Mutating a nanobody against a CPCC family cysteine-rich protein

The target, a CPCC family cysteine-rich protein from Flavobacteriaceae: MRERKTFDTSKLSKEDLRLLESFHNRRRRINSFISKNDLKLTTCPGCGFPTFTEDWFHEICGVCNWQNDGQDDPHADEVWGGPNYKLSLTENRLNICRTLEEKSKALNGVAMQDPNEIMDVLKAHQKRMDSFDDDKMMNALRDDPIWEEWTKARKEVLNDLIKR

The starting nanobody, numbered sequentially rather than by an antibody scheme: QVQLQESGGGLEQPGGSLRLSCATSGVTRLIYTIGWYRQAPGKQRELVATFIPGGIIDYADFVEGRFTISRDNAKNTVYLQMNGLRPEDTAVYYCHAAVELREAFAYRSYWGQGTQVTVSS

Co-folded model of the target and the binder:
């Protein structure tokens, strides 16, 4: 049984509400694309990107690290605990939207909107992550340079989701 | 099949120590994170300690240096050494691993069955 607490929405600014709207617009666009093309993917409720399989329960998003526990709207403000600890979906969505805006400014670009381009980025990143040898990674000592290479590759996904 | 099996729980007095073990089997893909969570009755499950990529360790603030996570890759086992036990540490302790998927840009979460730790005066 999940213990429920609620994220305090009294602290949301007008900017926060606009960021949340940008999340919902992105997710709706991607969901429409998934449905139209009969893709076997599910959008992450934490970031809106199509990172999950259709068997999404217990999956952890490769973009935002949200651990999918069935929480979604209208329960986005609730804190369900577990691996998401004290994080609500609302807070996770805001964190990602802020990060995308920060990266857009830093890279002089805009967050990618076209679902085809987003899918290409995610597929390319999954292919790159798959190129790391699983046995070698599991046995590598913490100072092995493969960890730095892996970490760098893993972190670049949000940069690549900025269209320049 | 991925399986996580916890052991080492039990009854202890305040100030005492316990060592929890989590044996992993059936893992064929990269483990992204592996560590320990706990859940007391009526409370949310919360992080205790976990390895994150690069061998970096993330401890919850309430640990306050009392617990140490370690691993033995040759034995596919992760440990939680719990010292300075307090009554508020009473909970079921769960092993958790996030394992890479091939079919999506995501990880699959796996949980053990849990081991009870009880600290009483």

All structures and binding effects here are model predictions, not experimental findings.

1. Here's my read on arginine 29 to glutamine and leucine 30 to tyrosine in CDR1, plus arginine 102 to methionine in CDR3: probably a large loss in affinity. The variant could not be placed reliably. Arg29 had formed salt bridges with the target's Asp130 and Asp134, while Leu30 had rested against its Met137 and Trp150. Losing that charge pairing may have hurt, but no mutation was tested alone. The starting sequence remained the working design.

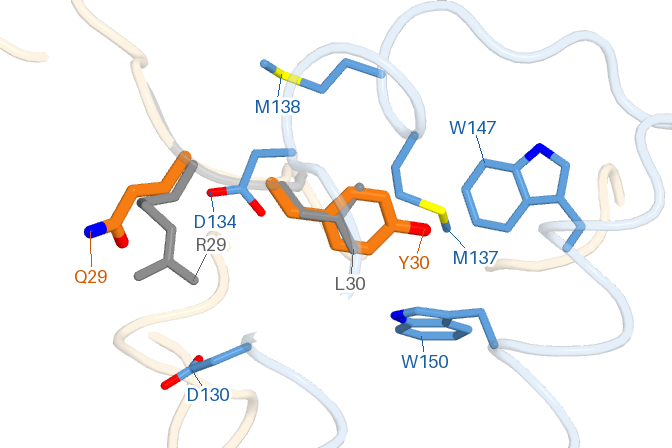
Leucine 30 to tyrosine and arginine 29 to glutamine, overlaid on the earlier pose, with old side chains gray, new ones orange, and target residues including Asp130, Asp134 and Trp150 blue. Here and below, any dashes link polar atoms that lie close in one sampled model; only those that persist from model to model count as bonds in the text.

2. Carrying isoleucine 31 to phenylalanine in CDR1, with tyrosine 107 to tryptophan and serine 109 to glycine in CDR3, the binder was predicted to interact more weakly than the working design. Phe31 found no steady partner. Trp107 kept the backbone hydrogen bond to the target's Ile60 but lost tyrosine's hydrogen bond to its Arg154. Gly109 kept only the backbone pairing with the target's His58. Neighboring CDR3 residues also let go of the target's Gln126, suggesting a disturbed loop.

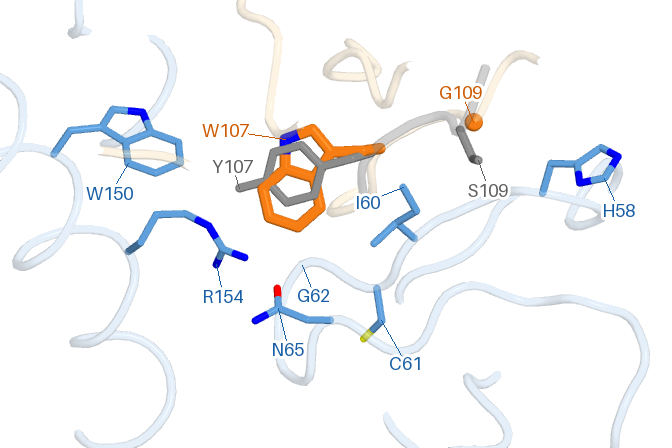
Tyrosine 107 to tryptophan and serine 109 to glycine, with the target's His58, Ile60 and Arg154.

3. With tyrosine 32 to asparagine in CDR1 and glutamate 100 to aspartate in CDR3, the target was predicted to be engaged far less well. No dependable pose emerged. Tyr32 had hydrogen-bonded to the target's Asn65 and Arg154 and leaned on its Trp150, a span that asparagine probably could not cover. Aspartate, meanwhile, retained the negative charge that had sat near the target's Asp130 and Asp134.

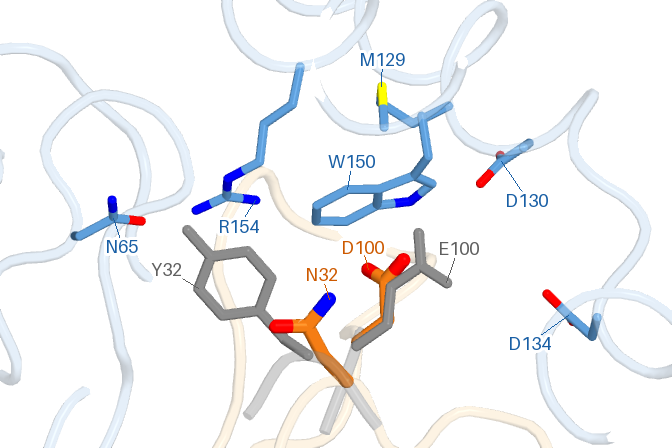
Tyrosine 32 to asparagine and glutamate 100 to aspartate, with the target's Asn65, Asp134, Trp150 and Arg154.

4. The interface after threonine 28 to alanine in CDR1, plus arginine 102 to leucine and glutamate 103 to glutamine in CDR3, was modelled as less stable. The binder's placement was uncertain. Thr28 and Glu103 had only grazed the target, and Arg102 had bonded to the target's Gln126 through its backbone, so the old contacts offered little explanation.

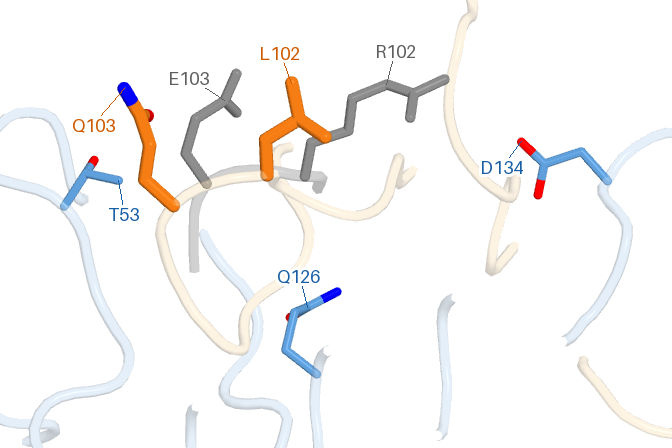
Arginine 102 to leucine and glutamate 103 to glutamine, with the target's Thr53, Gln126 and Asp134.

5. My read on aspartate 58 to asparagine in CDR2 and alanine 104 to serine in CDR3: probably a large gain in affinity. Position 58 had no steady contact before or after, and Ser104 gave up alanine's contact with the target's Phe52 and its backbone bond to the target's Gln126. The benefit may have been indirect, since Glu100 gained a hydrogen bond to the target's Trp150 and moved away from its Asp130, which now bonded to the backbone of the binder's Glu103. This became the working design.

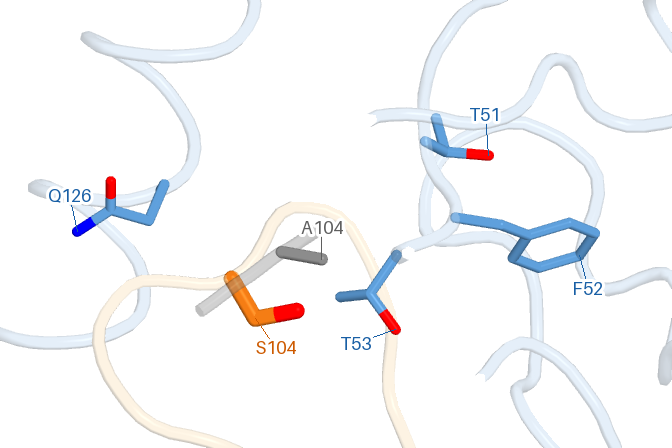
Alanine 104 to serine, with the target's Thr51, Phe52, Thr53 and Gln126.

6. Carrying glycine 54 to arginine in CDR2 and tyrosine 107 to phenylalanine in CDR3, the binder was expected to hold the target much more weakly than the working design did. Arg54 reached the target's Trp147, which glycine had only brushed, and Phe107 kept the backbone bond to its Ile60. The binder's Tyr32 lost a hydrogen bond to the target's Arg154, but these modest changes hardly explained the size of the drop.

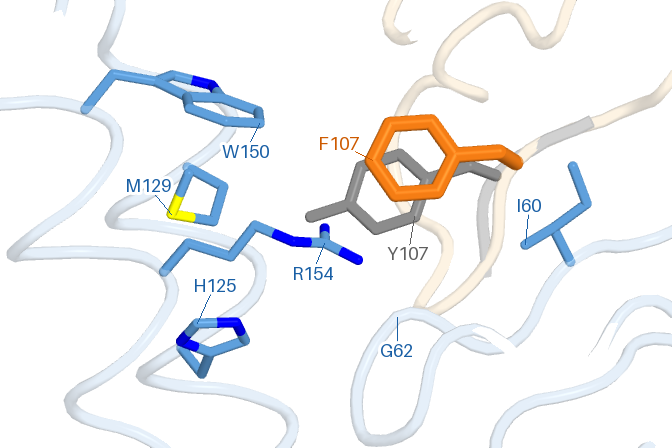
Tyrosine 107 to phenylalanine, with the target's Ile60, Gly62, Trp150 and Arg154.

7. With glutamate 100 to arginine, alanine 106 to proline and tyrosine 107 to tryptophan, all in CDR3, predicted engagement was far worse. Arg100 replaced a like-charge pairing with salt bridges to the target's Asp130 and Asp134, but gave up the hydrogen bond to its Trp150. Pro106 kept alanine's contacts, while Trp107 lost touch with the target's Arg154. The new salt bridges apparently could not offset the other changes.

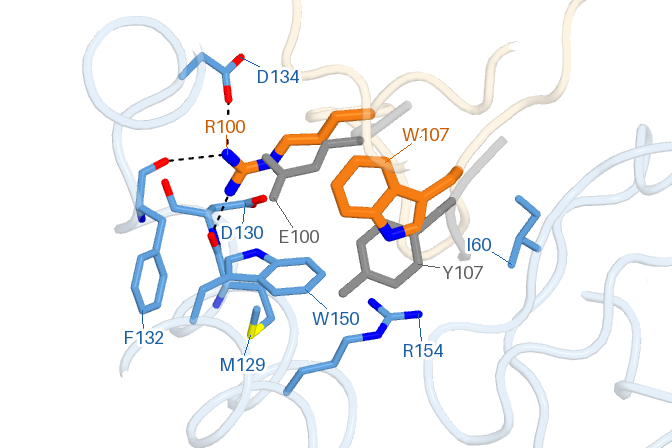
Tyrosine 107 to tryptophan and glutamate 100 to arginine, with the target's Ile60, Asp130, Asp134 and Trp150.

8. After glycine 54 to arginine and arginine 102 to serine, the modelled interface was much less stable. No trustworthy pose was found. In this working design Arg102 formed a salt bridge with the target's Asp134, which serine could not replace. That may have mattered here, though Arg54 could also have contributed.

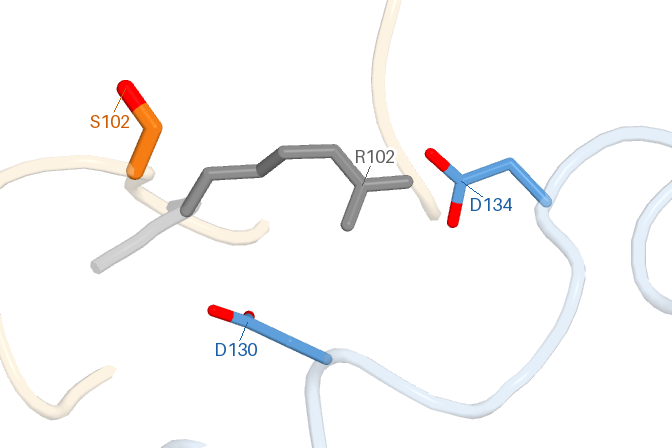
Arginine 102 to serine, overlaid on the earlier pose, with the target's Asp130 and Asp134.

9. Here's how I read arginine 102 to serine with tyrosine 107 to phenylalanine: probably a steep loss in affinity. Ser102 traded the salt bridge for a backbone bond to the target's Gln126, and Phe107 lay against its Ile60, Trp150 and Arg154. The binder's Glu100 lost its bond to the target's Trp150 and returned toward its Asp130, plausibly undoing the benefit of variant 5.

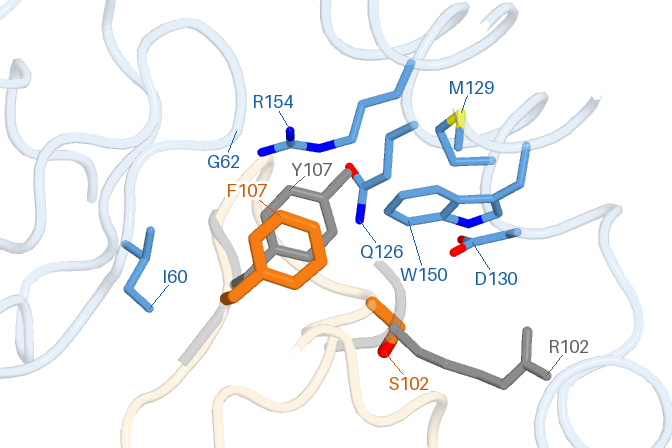
Tyrosine 107 to phenylalanine and arginine 102 to serine, with the target's Ile60, Gln126, Trp150 and Arg154.

10. Carrying glycine 54 to arginine and, in CDR3, leucine 101 to aspartate, the binder formed a stronger predicted interaction than the working design. The pose shifted. Arg54 lay against the target's Arg142 and Trp147 and hydrogen-bonded to that arginine's backbone. Where Leu101 had made only glancing contact, Asp101 bonded through its backbone to the target's Gln126. Since Arg54 had appeared in two much weaker variants, its value probably depended on its partner mutation or the new pose. Both mutations were carried forward.

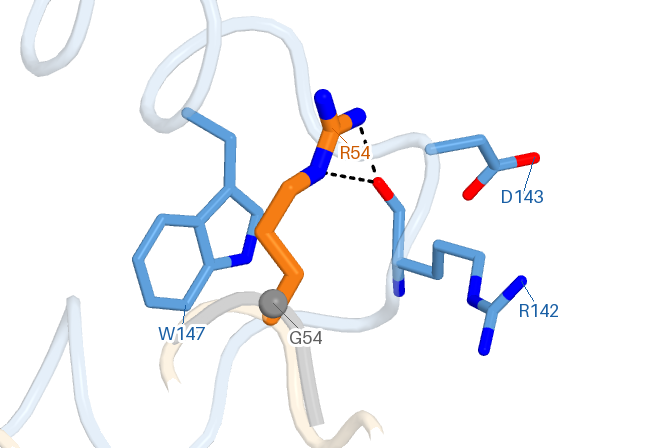
Glycine 54 to arginine, the old binder overlaid on the new pose, with the target's Arg142, Asp143 and Trp147.

11. With leucine 30 to glycine in CDR1, plus phenylalanine 105 to leucine and tyrosine 107 to asparagine in CDR3, the target was predicted to be held far less well. The complex could not be modelled with confidence. Leu30 had covered the target's Met137 and Trp150, Phe105 its Thr51, Met119, Leu122 and Lys123, and Tyr107 its Ile60 and Arg154. Shrinking all three probably removed too much nonpolar surface.

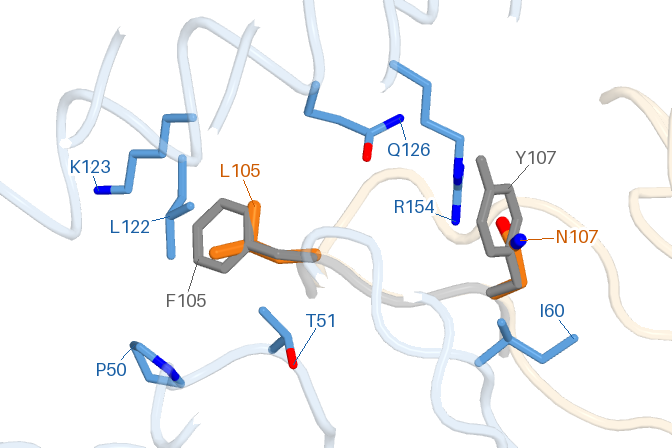
Phenylalanine 105 to leucine and tyrosine 107 to asparagine, with the target's Thr51, Ile60, Leu122 and Arg154.

12. The interface after proline 53 to alanine in CDR2, arginine 102 to serine and tyrosine 107 to phenylalanine was computed to be more stable. Ala53 kept contact with the target's Trp147 but left its Trp150, which Phe107 now touched while giving up a hydrogen bond to the target's Arg154. Ser102 dropped a salt bridge to the target's Asp130, and Glu100 moved away from that aspartate. The Ser102 and Phe107 pair had fared badly in variant 9, so Ala53 or the shifted pose may have made the difference. This became the working design.

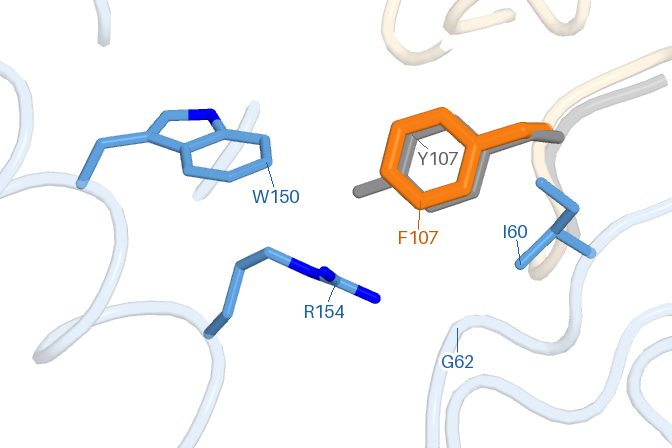
Tyrosine 107 to phenylalanine, with the target's Ile60, Gly62, Trp150 and Arg154.

13. My read on serine 102 to alanine and alanine 106 to serine, both in CDR3: probably no real difference in affinity. Ala102 gained a backbone bond to the target's Gln126. Ser106 kept alanine's contacts with the target's Phe52 and Glu59 and added a hydrogen bond to the latter, perhaps merely replacing one to water. Neither mutation was kept.

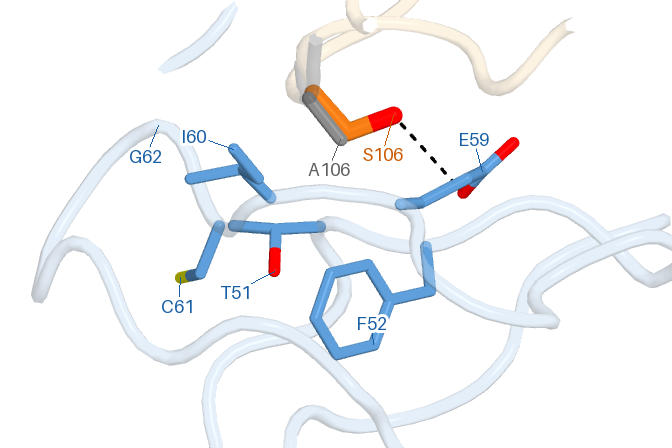
Alanine 106 to serine, with the target's Thr51, Phe52 and Glu59.

14. Carrying alanine 106 to serine and phenylalanine 107 to tyrosine, the binder roughly matched the working design in predicted strength. Ser106 again bonded to the target's Glu59 and also paired backbones with its Thr51. Tyr107 regained the hydrogen bond to the target's Arg154 but left its Trp150, which looked like an even trade. The working design stayed.

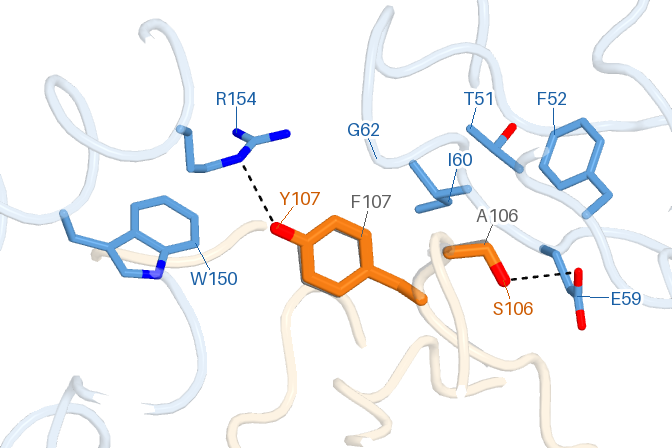
Alanine 106 to serine and phenylalanine 107 to tyrosine, with the target's Thr51, Glu59, Trp150 and Arg154.

15. With arginine 29 to histidine in CDR1 and isoleucine 52 to arginine in CDR2, the target was predicted to be engaged about as well as before. His29 replaced the salt bridges to the target's Asp130 and Asp134 with a hydrogen bond to Asp134, and Arg52, like isoleucine, only skimmed the target. Those salt bridges therefore seemed dispensable in this setting. Neither mutation was kept.

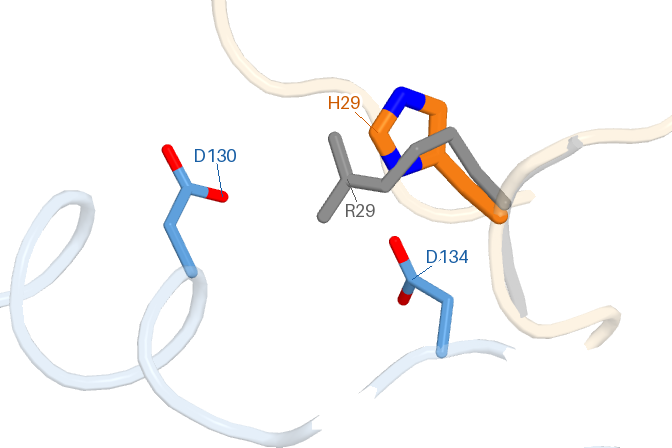
Arginine 29 to histidine, with the target's Asp130 and Asp134.

The best design overall was variant 12, which had a confidently modelled interface and was predicted to bind far better than the start. It carried Ala53, Arg54, Asn58, Asp101, Ser102, Ser104 and Phe107.

Its sequence: QVQLQESGGGLEQPGGSLRLSCATSGVTRLIYTIGWYRQAPGKQRELVATFIARGIINYADFVEGRFTISRDNAKNTVYLQMNGLRPEDTAVYYCHAAVEDSESFAFRSYWGQGTQVTVSS

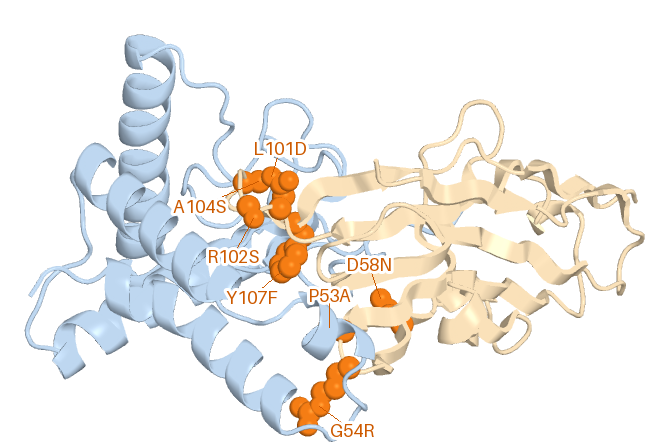
The whole final complex, with the target pale blue, the binder pale orange, and side chains that differ from the start as orange spheres.

For this target, the predictions favored a CDR3 that paired backbones with the target's Ile60 and Gly62. Phe105 supplied a ring against the target's Met119 and Leu122, and position 107 suited phenylalanine or tyrosine beside its Ile60 and Arg154. Alanine or serine fitted at 106, and Arg108 paired with the target's Glu59.

Around the target's Trp147 and Trp150, the favored binder offered nonpolar Leu30 and Ala53, aromatic Tyr32, long-reaching Arg54 and hydrogen-bonding Glu100. Arginine or histidine at 29 served the target's Asp134, and Asn58 ended up hydrogen-bonded to its Tyr85.

The predictions disfavored variants that shrank Leu30, Tyr32 or Phe105, put tryptophan or asparagine at 107, or replaced Glu100, though each change was tested only alongside others. Above all, they favored judging mutations in context: Arg54, Ser102 and Phe107 fared badly in every pairing on one working design, yet all three belonged to the best.